# Side-chain changes in a nanobody against a phage protein

A cysteine sits on a helical face of this bacterial phage protein, among alanines and other nonpolar residues, in a site otherwise rich in aspartate and glutamate. The binder is a nanobody that meets this site with its three variable loops, CDR1, CDR2 and CDR3. However plausible they look, all structures and binding effects here are computed, not measured.

Target: MSDTLFDEAMLREIVANQLSERNPPHTTATLLRLTMKGMSRDEATDYIVCALAAELMAMEADGAPFNLERYQGFLDTLPEMPWADDEE

Starting nanobody: QVQLVESGGALVQPGGSLRLSCAASGGTVRFFSMRWYRQAPGKEREWVAYIRPLKDSTSYEDSVKGRFTISRDDARNTVYLQMNSLKPEDTAVYYCAKKLNVGSPDRSYSWGQGTQVTVSS

Computed backbone of the complex, before any changes:
């Protein structure tokens, strides 16, 4: 039984791996940027998880593979989350 | 895959109150914008309220401001819509939804079955 794509623990593990491996490097750069703006590391990580979740949702909606450029775009908007504010 | 199940709809008199629930399975609501929509007979679906990920930050359609409150219980993985001062024009099927991302505006999540709210004397 698999519903792990959106499980919080799995999302956090994916982000943790991105940070520890610096792959993609944009995730680590985003963490630094957010913490320099005054966020704790835990808070910045939560925002990065939201960006990852947005990409995974887009993958599922489109039936397409992970799109690194789109993910980086979501990361670049943080702490703003325009995907969360639009009504459509 | 996330599934959303709405409940709590009922027949109520004008001026009454009702709380709707949206239980999510297959994923956490905390990291997503969660929303309520409604659709009255013969009308198009309209947005009612949303709650942003991570924050208690909320937004409401003008006709429900001050009467409806969206909230989230992360521990129960559930979103609520508290509806007060109900009016006959609030009669509709209410749907809970997670927004798909901005990259796919023409694709929406499958709505659940919805929950019927009827405001009538």
């Amino acid at each position: 039984m698999s519903d792990t794509l959106f499980d919080e623990a799995m999302l956090r593990e994916i982000v943790a791996n991105q940070l520890s491996e610096r792959n993609p490097p944009h995730t680590t750069a985003t963490l630094l940027r957010l913490t320099m703006k005054g966020m704790s590391r835990d808070e910045a990580t939560d925002y990065i998880v939201c960006a990852l979740a947005a990409e995974l949702m887009a993958m599922e909606a489109d039936g397409a593979p992970f799109n690194l450029e789109r993910y980086q775009g979501f990361l670049d908007t943080l702490p703003e989350m325009p995907w969360a504010d639009d009504e459509e | 895959q996330v599934q959303l199940v709405e409940s709590g709809g009922a027949l109520v008199q004008p001026g009454g109150s009702l709380r709707l629930s949206c239980a999510a399975s297959g994923g956490t609501v905390r990291f997503f914008s969660m929303r309520w929509y409604r659709q009255a007979p013969g009308k198009e679906r309209e947005w009612v309220a949303y709650i942003r990920p991570l924050k208690d930050s909320t937004s409401y359609e003008d006709s429900v401001k001050g009467r409806f409150t969206i909230s989230r219980d992360d521990a129960r993985n559930t979103v609520y819509l508290q509806m007060n001062s109900l009016k006959p024009e609030d009669t509709a099927v209410y749907y809970c939804a997670k927004k798909l991302n901005v990259g796919s505006p023409d694709r929406s999540y499958s709505w659940g079955q919805g929950t019927q709210v009827t405001v009538s004397s």

Numbering is sequential along each chain, with no antibody scheme. Each mutant is made from and compared with the incumbent, the best design so far, and its changes are kept only if it comes out ahead.

## Arg107→Glu

What does reversing a charge in the binder's CDR3 do?

Prediction: The change is predicted to be neutral. Arg107 only grazes target Ala61 and Asp62, and glutamate makes no lasting contact, so the charge probably matters little in this design.

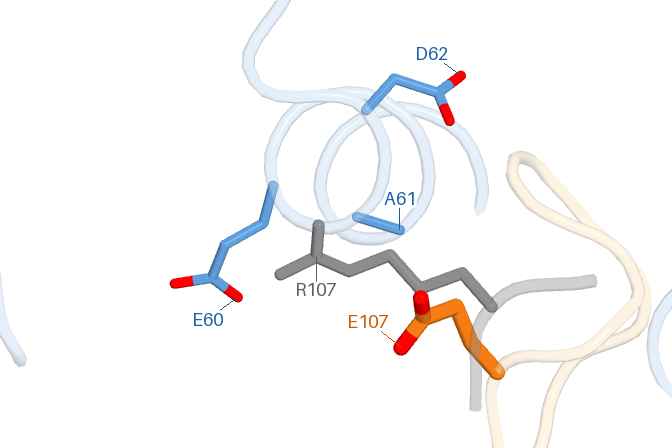
Arg107→Glu, with the old side chain gray, the new one orange, and target Glu60, Ala61 and Asp62 blue. The close-ups each come from a single predicted structure, whose polar contacts are dashed; the discussion ignores those that don't recur across predictions.

## Pro53→Phe and Arg107→Leu

How does an aromatic ring in CDR2 fare alongside a leucine in CDR3?

Prediction: This mutant is predicted to bind far worse. Pro53 rests against target Met81 and Ala84, whereas the mutant cannot be placed reliably on the target. Losing the compact proline is a plausible cause, but the two changes are not separated.

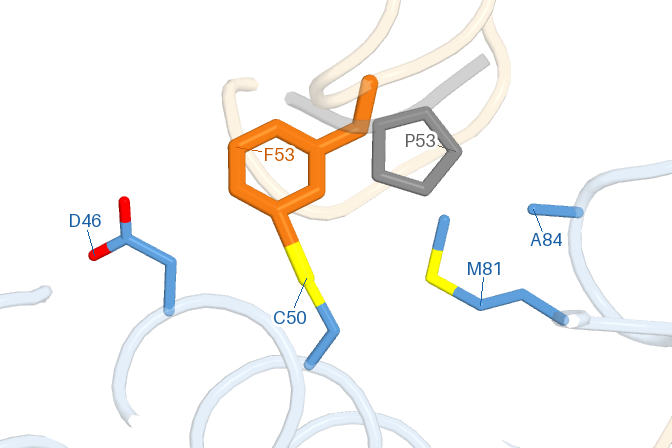
Pro53→Phe with target Asp46, Cys50, Met81 and Ala84.

## Leu54→Phe

What happens when this CDR2 leucine becomes aromatic?

Prediction: The mutant comes out far behind in the prediction. Leu54 lies against target Asp46, Tyr47 and Cys50. Phenylalanine loses Tyr47, and CDR1 contacts shift too, suggesting that a flat ring fits this helix less well than a branched chain.

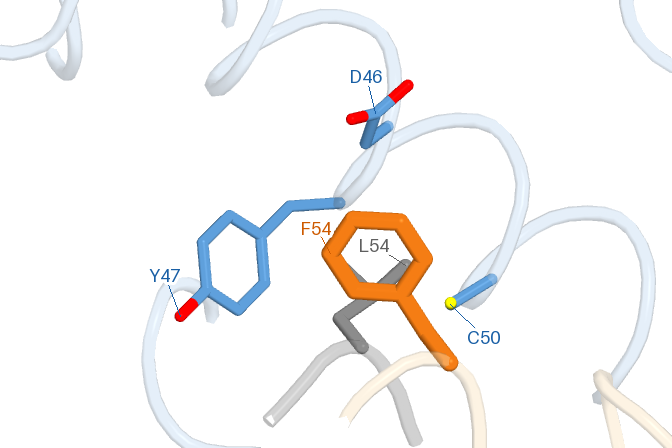
Leu54→Phe with target Asp46, Tyr47 and Cys50.

## Asn101→Val and Arg107→Lys

What follows from making one CDR3 residue nonpolar while keeping another positive?

Prediction: The pair is predicted to be neutral. Valine trades asparagine's contact with target Trp83 for Ala54, Met57, Ala58 and Phe74, while Lys107 stays peripheral. Touching more residues brings no evident gain.

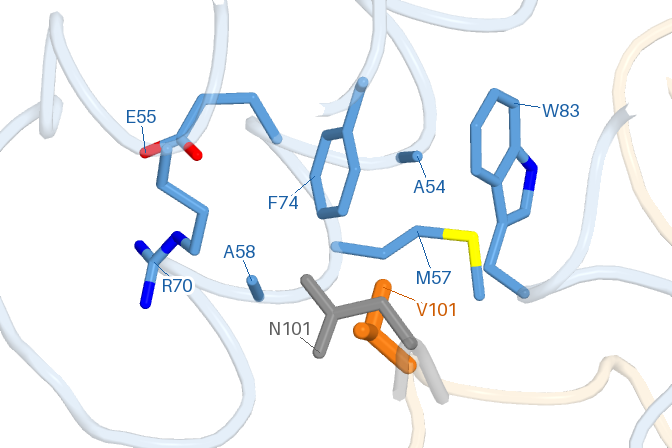
Asn101→Val with target Ala54, Met57, Ala58, Phe74 and Trp83.

## Gly26→Leu

How does a bulky side chain fare in place of this CDR1 glycine?

Prediction: The mutant comes out level in the prediction. Glycine only brushes target Phe6, and leucine finds no steady partner to bury its nonpolar surface against.

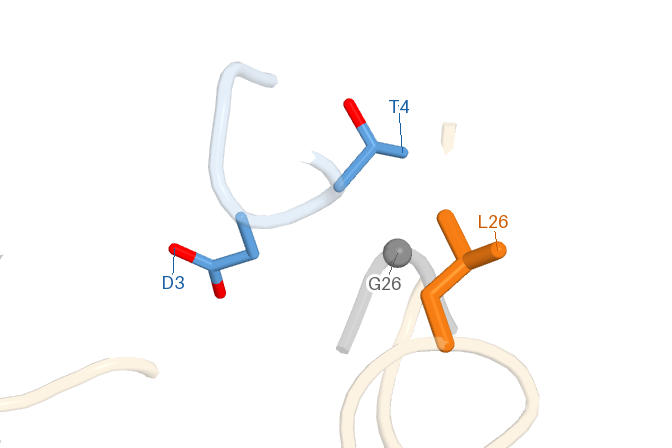
Gly26→Leu with target Asp3 and Thr4.

## Arg30→Trp

What comes of exchanging a CDR1 charge for a large ring?

Prediction: The change is expected to hurt. Arg30 forms a salt bridge with target Asp46, although it lies near the like-charged Arg12. Tryptophan hydrogen-bonds to target Glu8 and touches Cys50, which apparently does not repay the lost bridge.

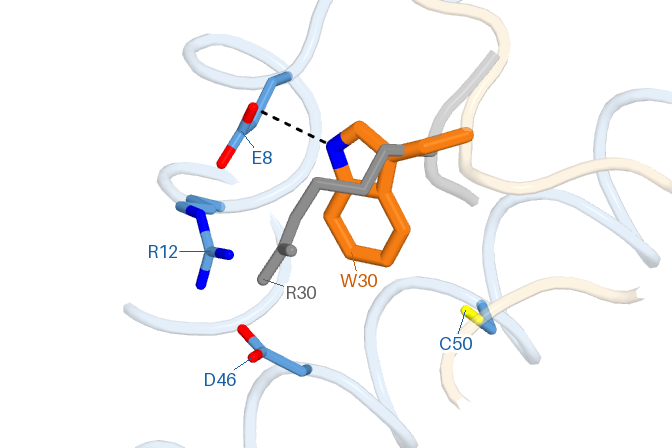
Arg30→Trp with target Glu8, Arg12, Asp46 and Cys50.

## Gly26→Ser

What does a small polar group do at binder position 26?

Prediction: Predicted binding is about the same. Serine adds a hydrogen bond to target Asp3, but such a bond at the rim may merely replace one to water.

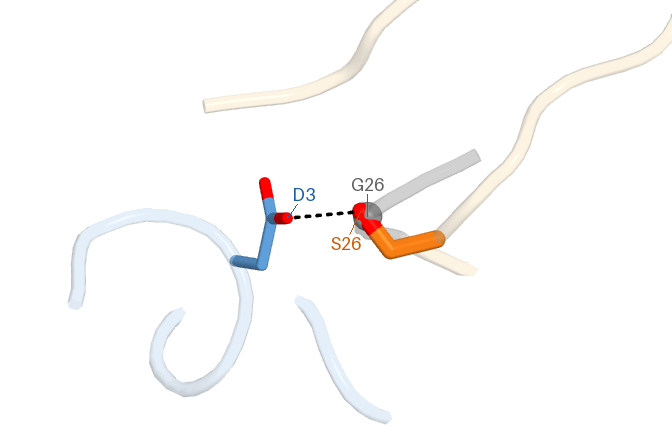
Gly26→Ser with target Asp3.

## Gly26→Ala

And a lone methyl group at the same position?

Prediction: Alanine is predicted to be neutral. A faint contact with target Asp3 replaces one with Phe6. Binder Thr28 and Lys98 lose their contacts with target Glu8 and Met57, respectively, at no apparent cost.

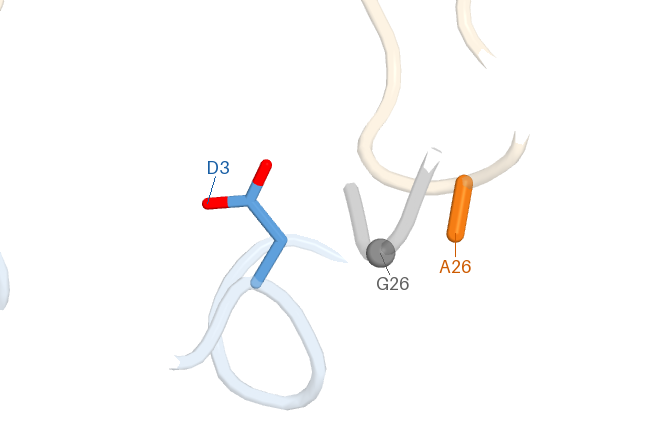
Gly26→Ala with target Asp3.

## Leu54→Lys

How does a positive charge fare in CDR2, near target Asp46?

Prediction: This mutant is predicted to bind worse. Lysine keeps target Tyr47 but loses Asp46 and Cys50, and forms no salt bridge. Nonpolar fit seems to matter more here than an opposite charge.

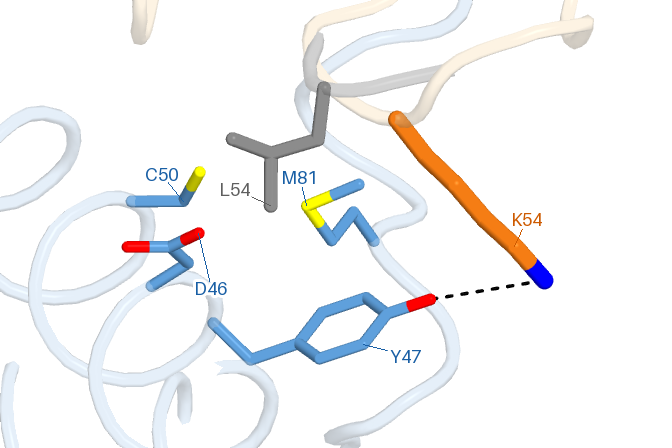
Leu54→Lys with target Asp46, Tyr47, Cys50 and Met81.

## Phe32→Tyr

What does adding a hydroxyl to this CDR1 ring do?

Prediction: It is expected neither to help nor to hurt. The ring stays against target Ala53 and Met57 but leaves Phe6, and the hydroxyl gains no hydrogen bond to the target.

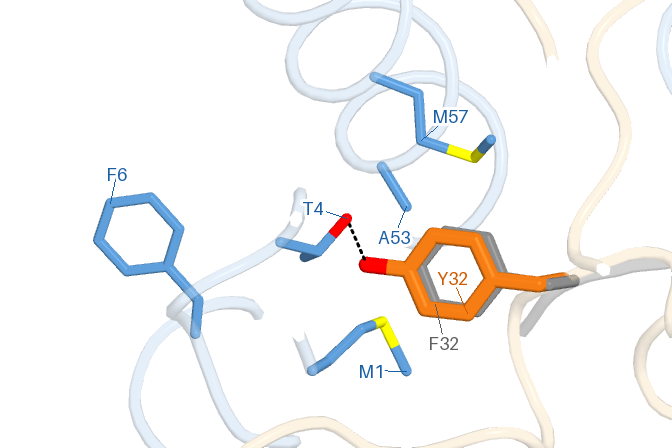
Phe32→Tyr with target Phe6, Ala53 and Met57.

## Asn101→Phe

What happens when this CDR3 amide becomes an aromatic ring?

Prediction: The mutant and the incumbent are predicted to bind about equally. Contact moves from target Trp83 to Met57 and Ala58, exchanging one largely nonpolar surface for another.

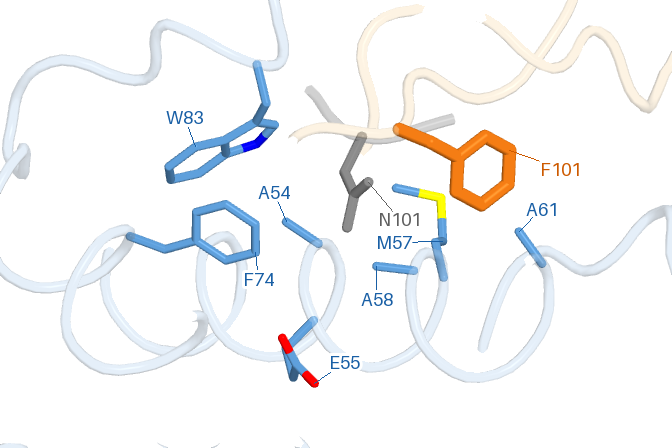
Asn101→Phe with target Met57, Ala58 and Trp83.

## Asn101→Gly

What if that side chain is removed altogether?

Prediction: Removal is predicted to be neutral. Glycine gives up target Trp83 and gains nothing steady, which suggests that the asparagine contributes little in this incumbent.

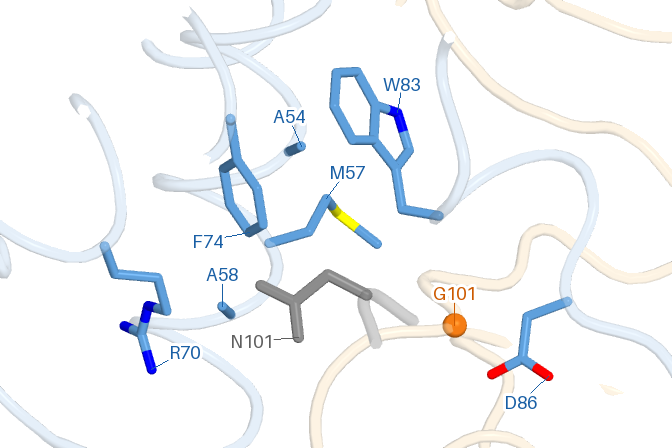
Asn101→Gly with target Met57, Ala58 and Trp83.

## Phe31→Trp

How does a larger ring fare at this CDR1 position?

Prediction: The change is predicted to be deleterious. Tryptophan keeps phenylalanine's contacts with target Glu8, Val49 and Cys50 and adds Leu11. However, binder Thr28 leaves target Glu8, and binder Arg35 loses its hydrogen bond to the target's Ala84 backbone. The bulk may shift how the nanobody sits.

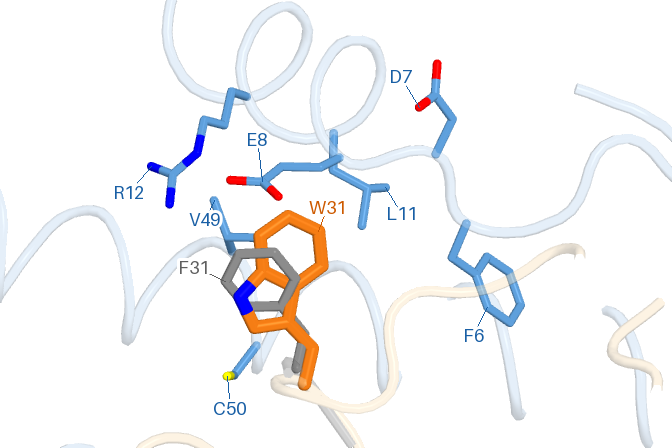
Phe31→Trp with target Glu8, Leu11, Val49 and Cys50.

## Arg52→Asn

What follows when this CDR2 arginine becomes a short, uncharged amide?

Prediction: The mutant draws level in the prediction. A hydrogen bond replaces the salt bridge to target Asp85, and asparagine also touches Ala84, perhaps making up the difference.

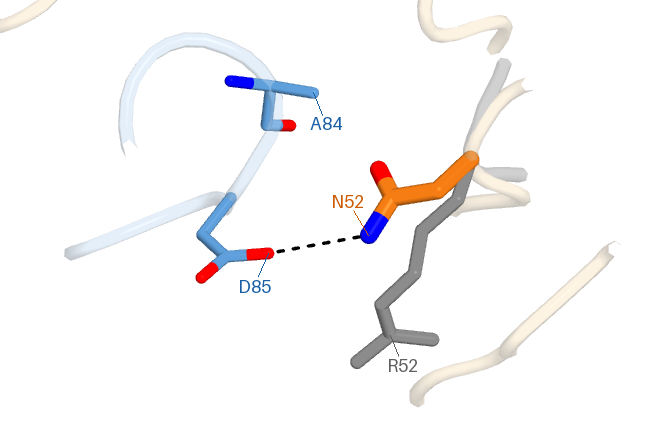
Arg52→Asn with target Ala84 and Asp85.

## Phe31→Tyr

What does a hydroxyl do on the ring at binder position 31?

Prediction: This mutant is predicted to bind better and becomes the incumbent. Tyrosine retains target Glu8, Val49 and Cys50, reaches Leu11, and hydrogen-bonds to Glu8 and Asp46. It probably suits a nonpolar patch edged by acids. Binder Arg35 again loses its bond to target Ala84, so that loss alone is unlikely to explain the tryptophan result.

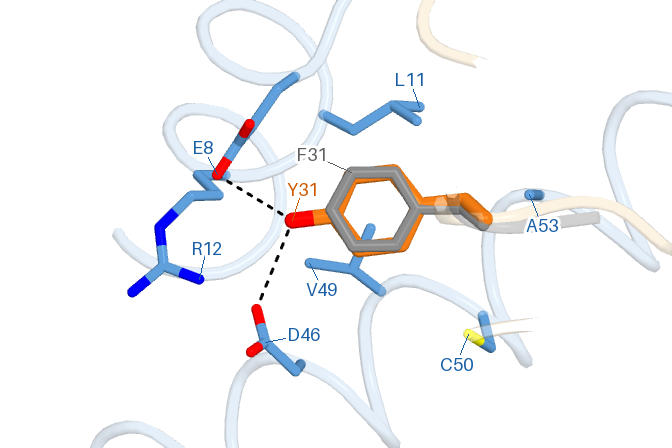
Phe31→Tyr with target Glu8, Leu11, Asp46, Val49 and Cys50.

## Leu54→His

How does a small polar ring fare in place of the CDR2 leucine?

Prediction: Histidine is expected to hurt greatly. It still touches target Asp46, Tyr47 and Cys50, but binder Tyr31 loses its hydrogen bond to Asp46. As with phenylalanine and lysine, the likely problem is the loss of leucine's branched, nonpolar shape.

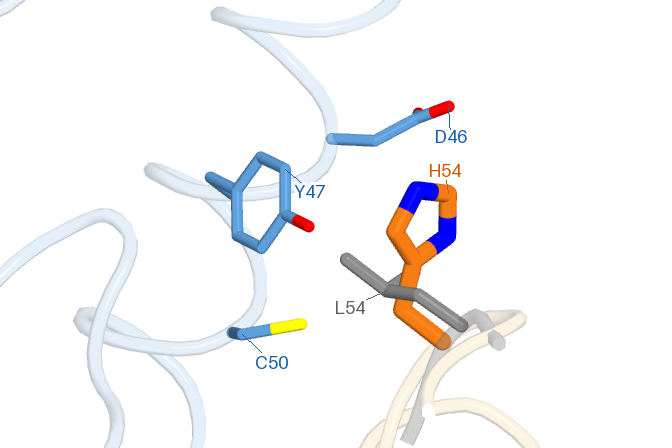
Leu54→His with target Asp46, Tyr47 and Cys50.

## Gly103→Ala and Ser108→Asp

What do an added methyl and an added acid do together in CDR3?

Prediction: The pair comes out ahead in the prediction, and both changes are kept. Gly103 skims target Ala58, Ala61 and Asp62, while alanine only brushes Arg70. Ser108 grazes target Met57, while aspartate has no steady partner. These contacts do not explain the gain. The loop may settle differently, but neither change can be credited alone.

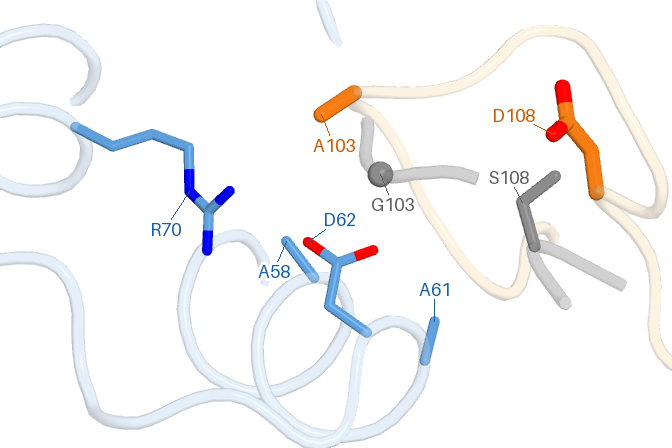
Gly103→Ala and Ser108→Asp with target Ala58, Ala61, Asp62 and Arg70.

## Ser33→Thr

What happens when this CDR1 serine gains a methyl group?

Prediction: The change is predicted to be beneficial and joins the incumbent. Both residues hydrogen-bond to the backbone of target Ala84, and no new contact accounts for the gain. Threonine's branching may hold the hydroxyl more steadily.

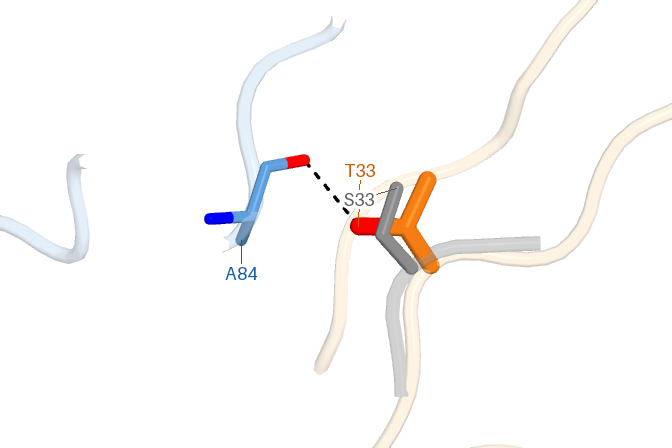
Ser33→Thr with target Ala84.

## Pro53→Met

How does a flexible nonpolar chain fare in place of the CDR2 proline?

Prediction: The mutant falls far behind in the prediction. Methionine loses proline's hold on target Met81 and Ala84, and binder Tyr31 loses its bond to target Asp46. A new salt bridge from binder Lys55 to target Glu80 does not compensate. Proline probably both fits here and shapes the loop.

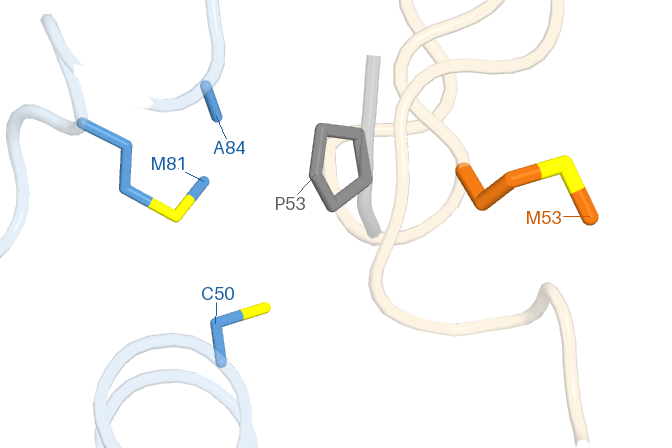
Pro53→Met with target Cys50, Met81 and Ala84.

## Phe31→Tyr, Ser33→Thr, Gly103→Ala and Ser108→Asp together

The best design overall carries these four changes and is predicted to bind far better than the starting nanobody.

Final nanobody: QVQLVESGGALVQPGGSLRLSCAASGGTVRYFTMRWYRQAPGKEREWVAYIRPLKDSTSYEDSVKGRFTISRDDARNTVYLQMNSLKPEDTAVYYCAKKLNVASPDRDYSWGQGTQVTVSS

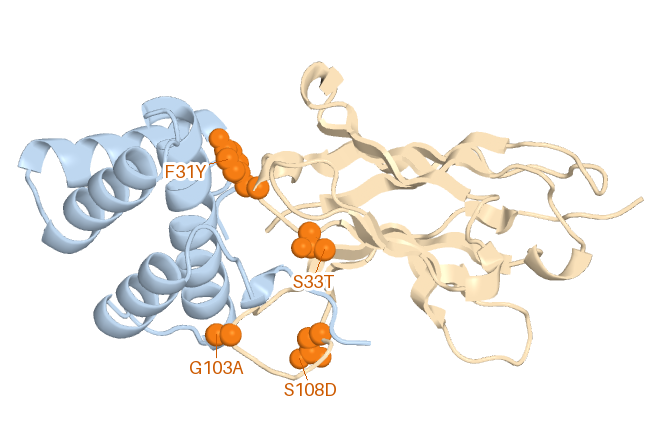
The final complex, with the target pale blue, the binder pale orange and side chains that differ from the start as orange spheres.

## What this target wants from a binder

The predictions favor a close fit around target Cys50, with polar groups for the neighboring acids. In CDR1, that means Tyr31 bonding to target Glu8 and Asp46, a positive Arg30 pairing with the same acids, and an aromatic ring at position 32 against target Ala53 and Met57. Threonine is preferred to serine at binder position 33, facing the target's Ala84 backbone.

In CDR2, they favor compact nonpolar residues: Pro53 against target Met81 and Ala84, and Leu54 against target Asp46, Tyr47 and Cys50. Either arginine or asparagine at position 52 can engage target Asp85.

In the final model's CDR3, Val102 covers target Ala54, Met57 and Trp83, and Arg107 pairs with target Asp86 and Glu88. Binder Ala103 and Asp108 are favored as a pair. Positions 26, 101 and 107 tolerate changes in the starting design, though that freedom is untested in the final one.

The predictions argue against tryptophan at binder position 30 or 31, larger residues in place of Pro53, and a ring or positive charge in place of Leu54.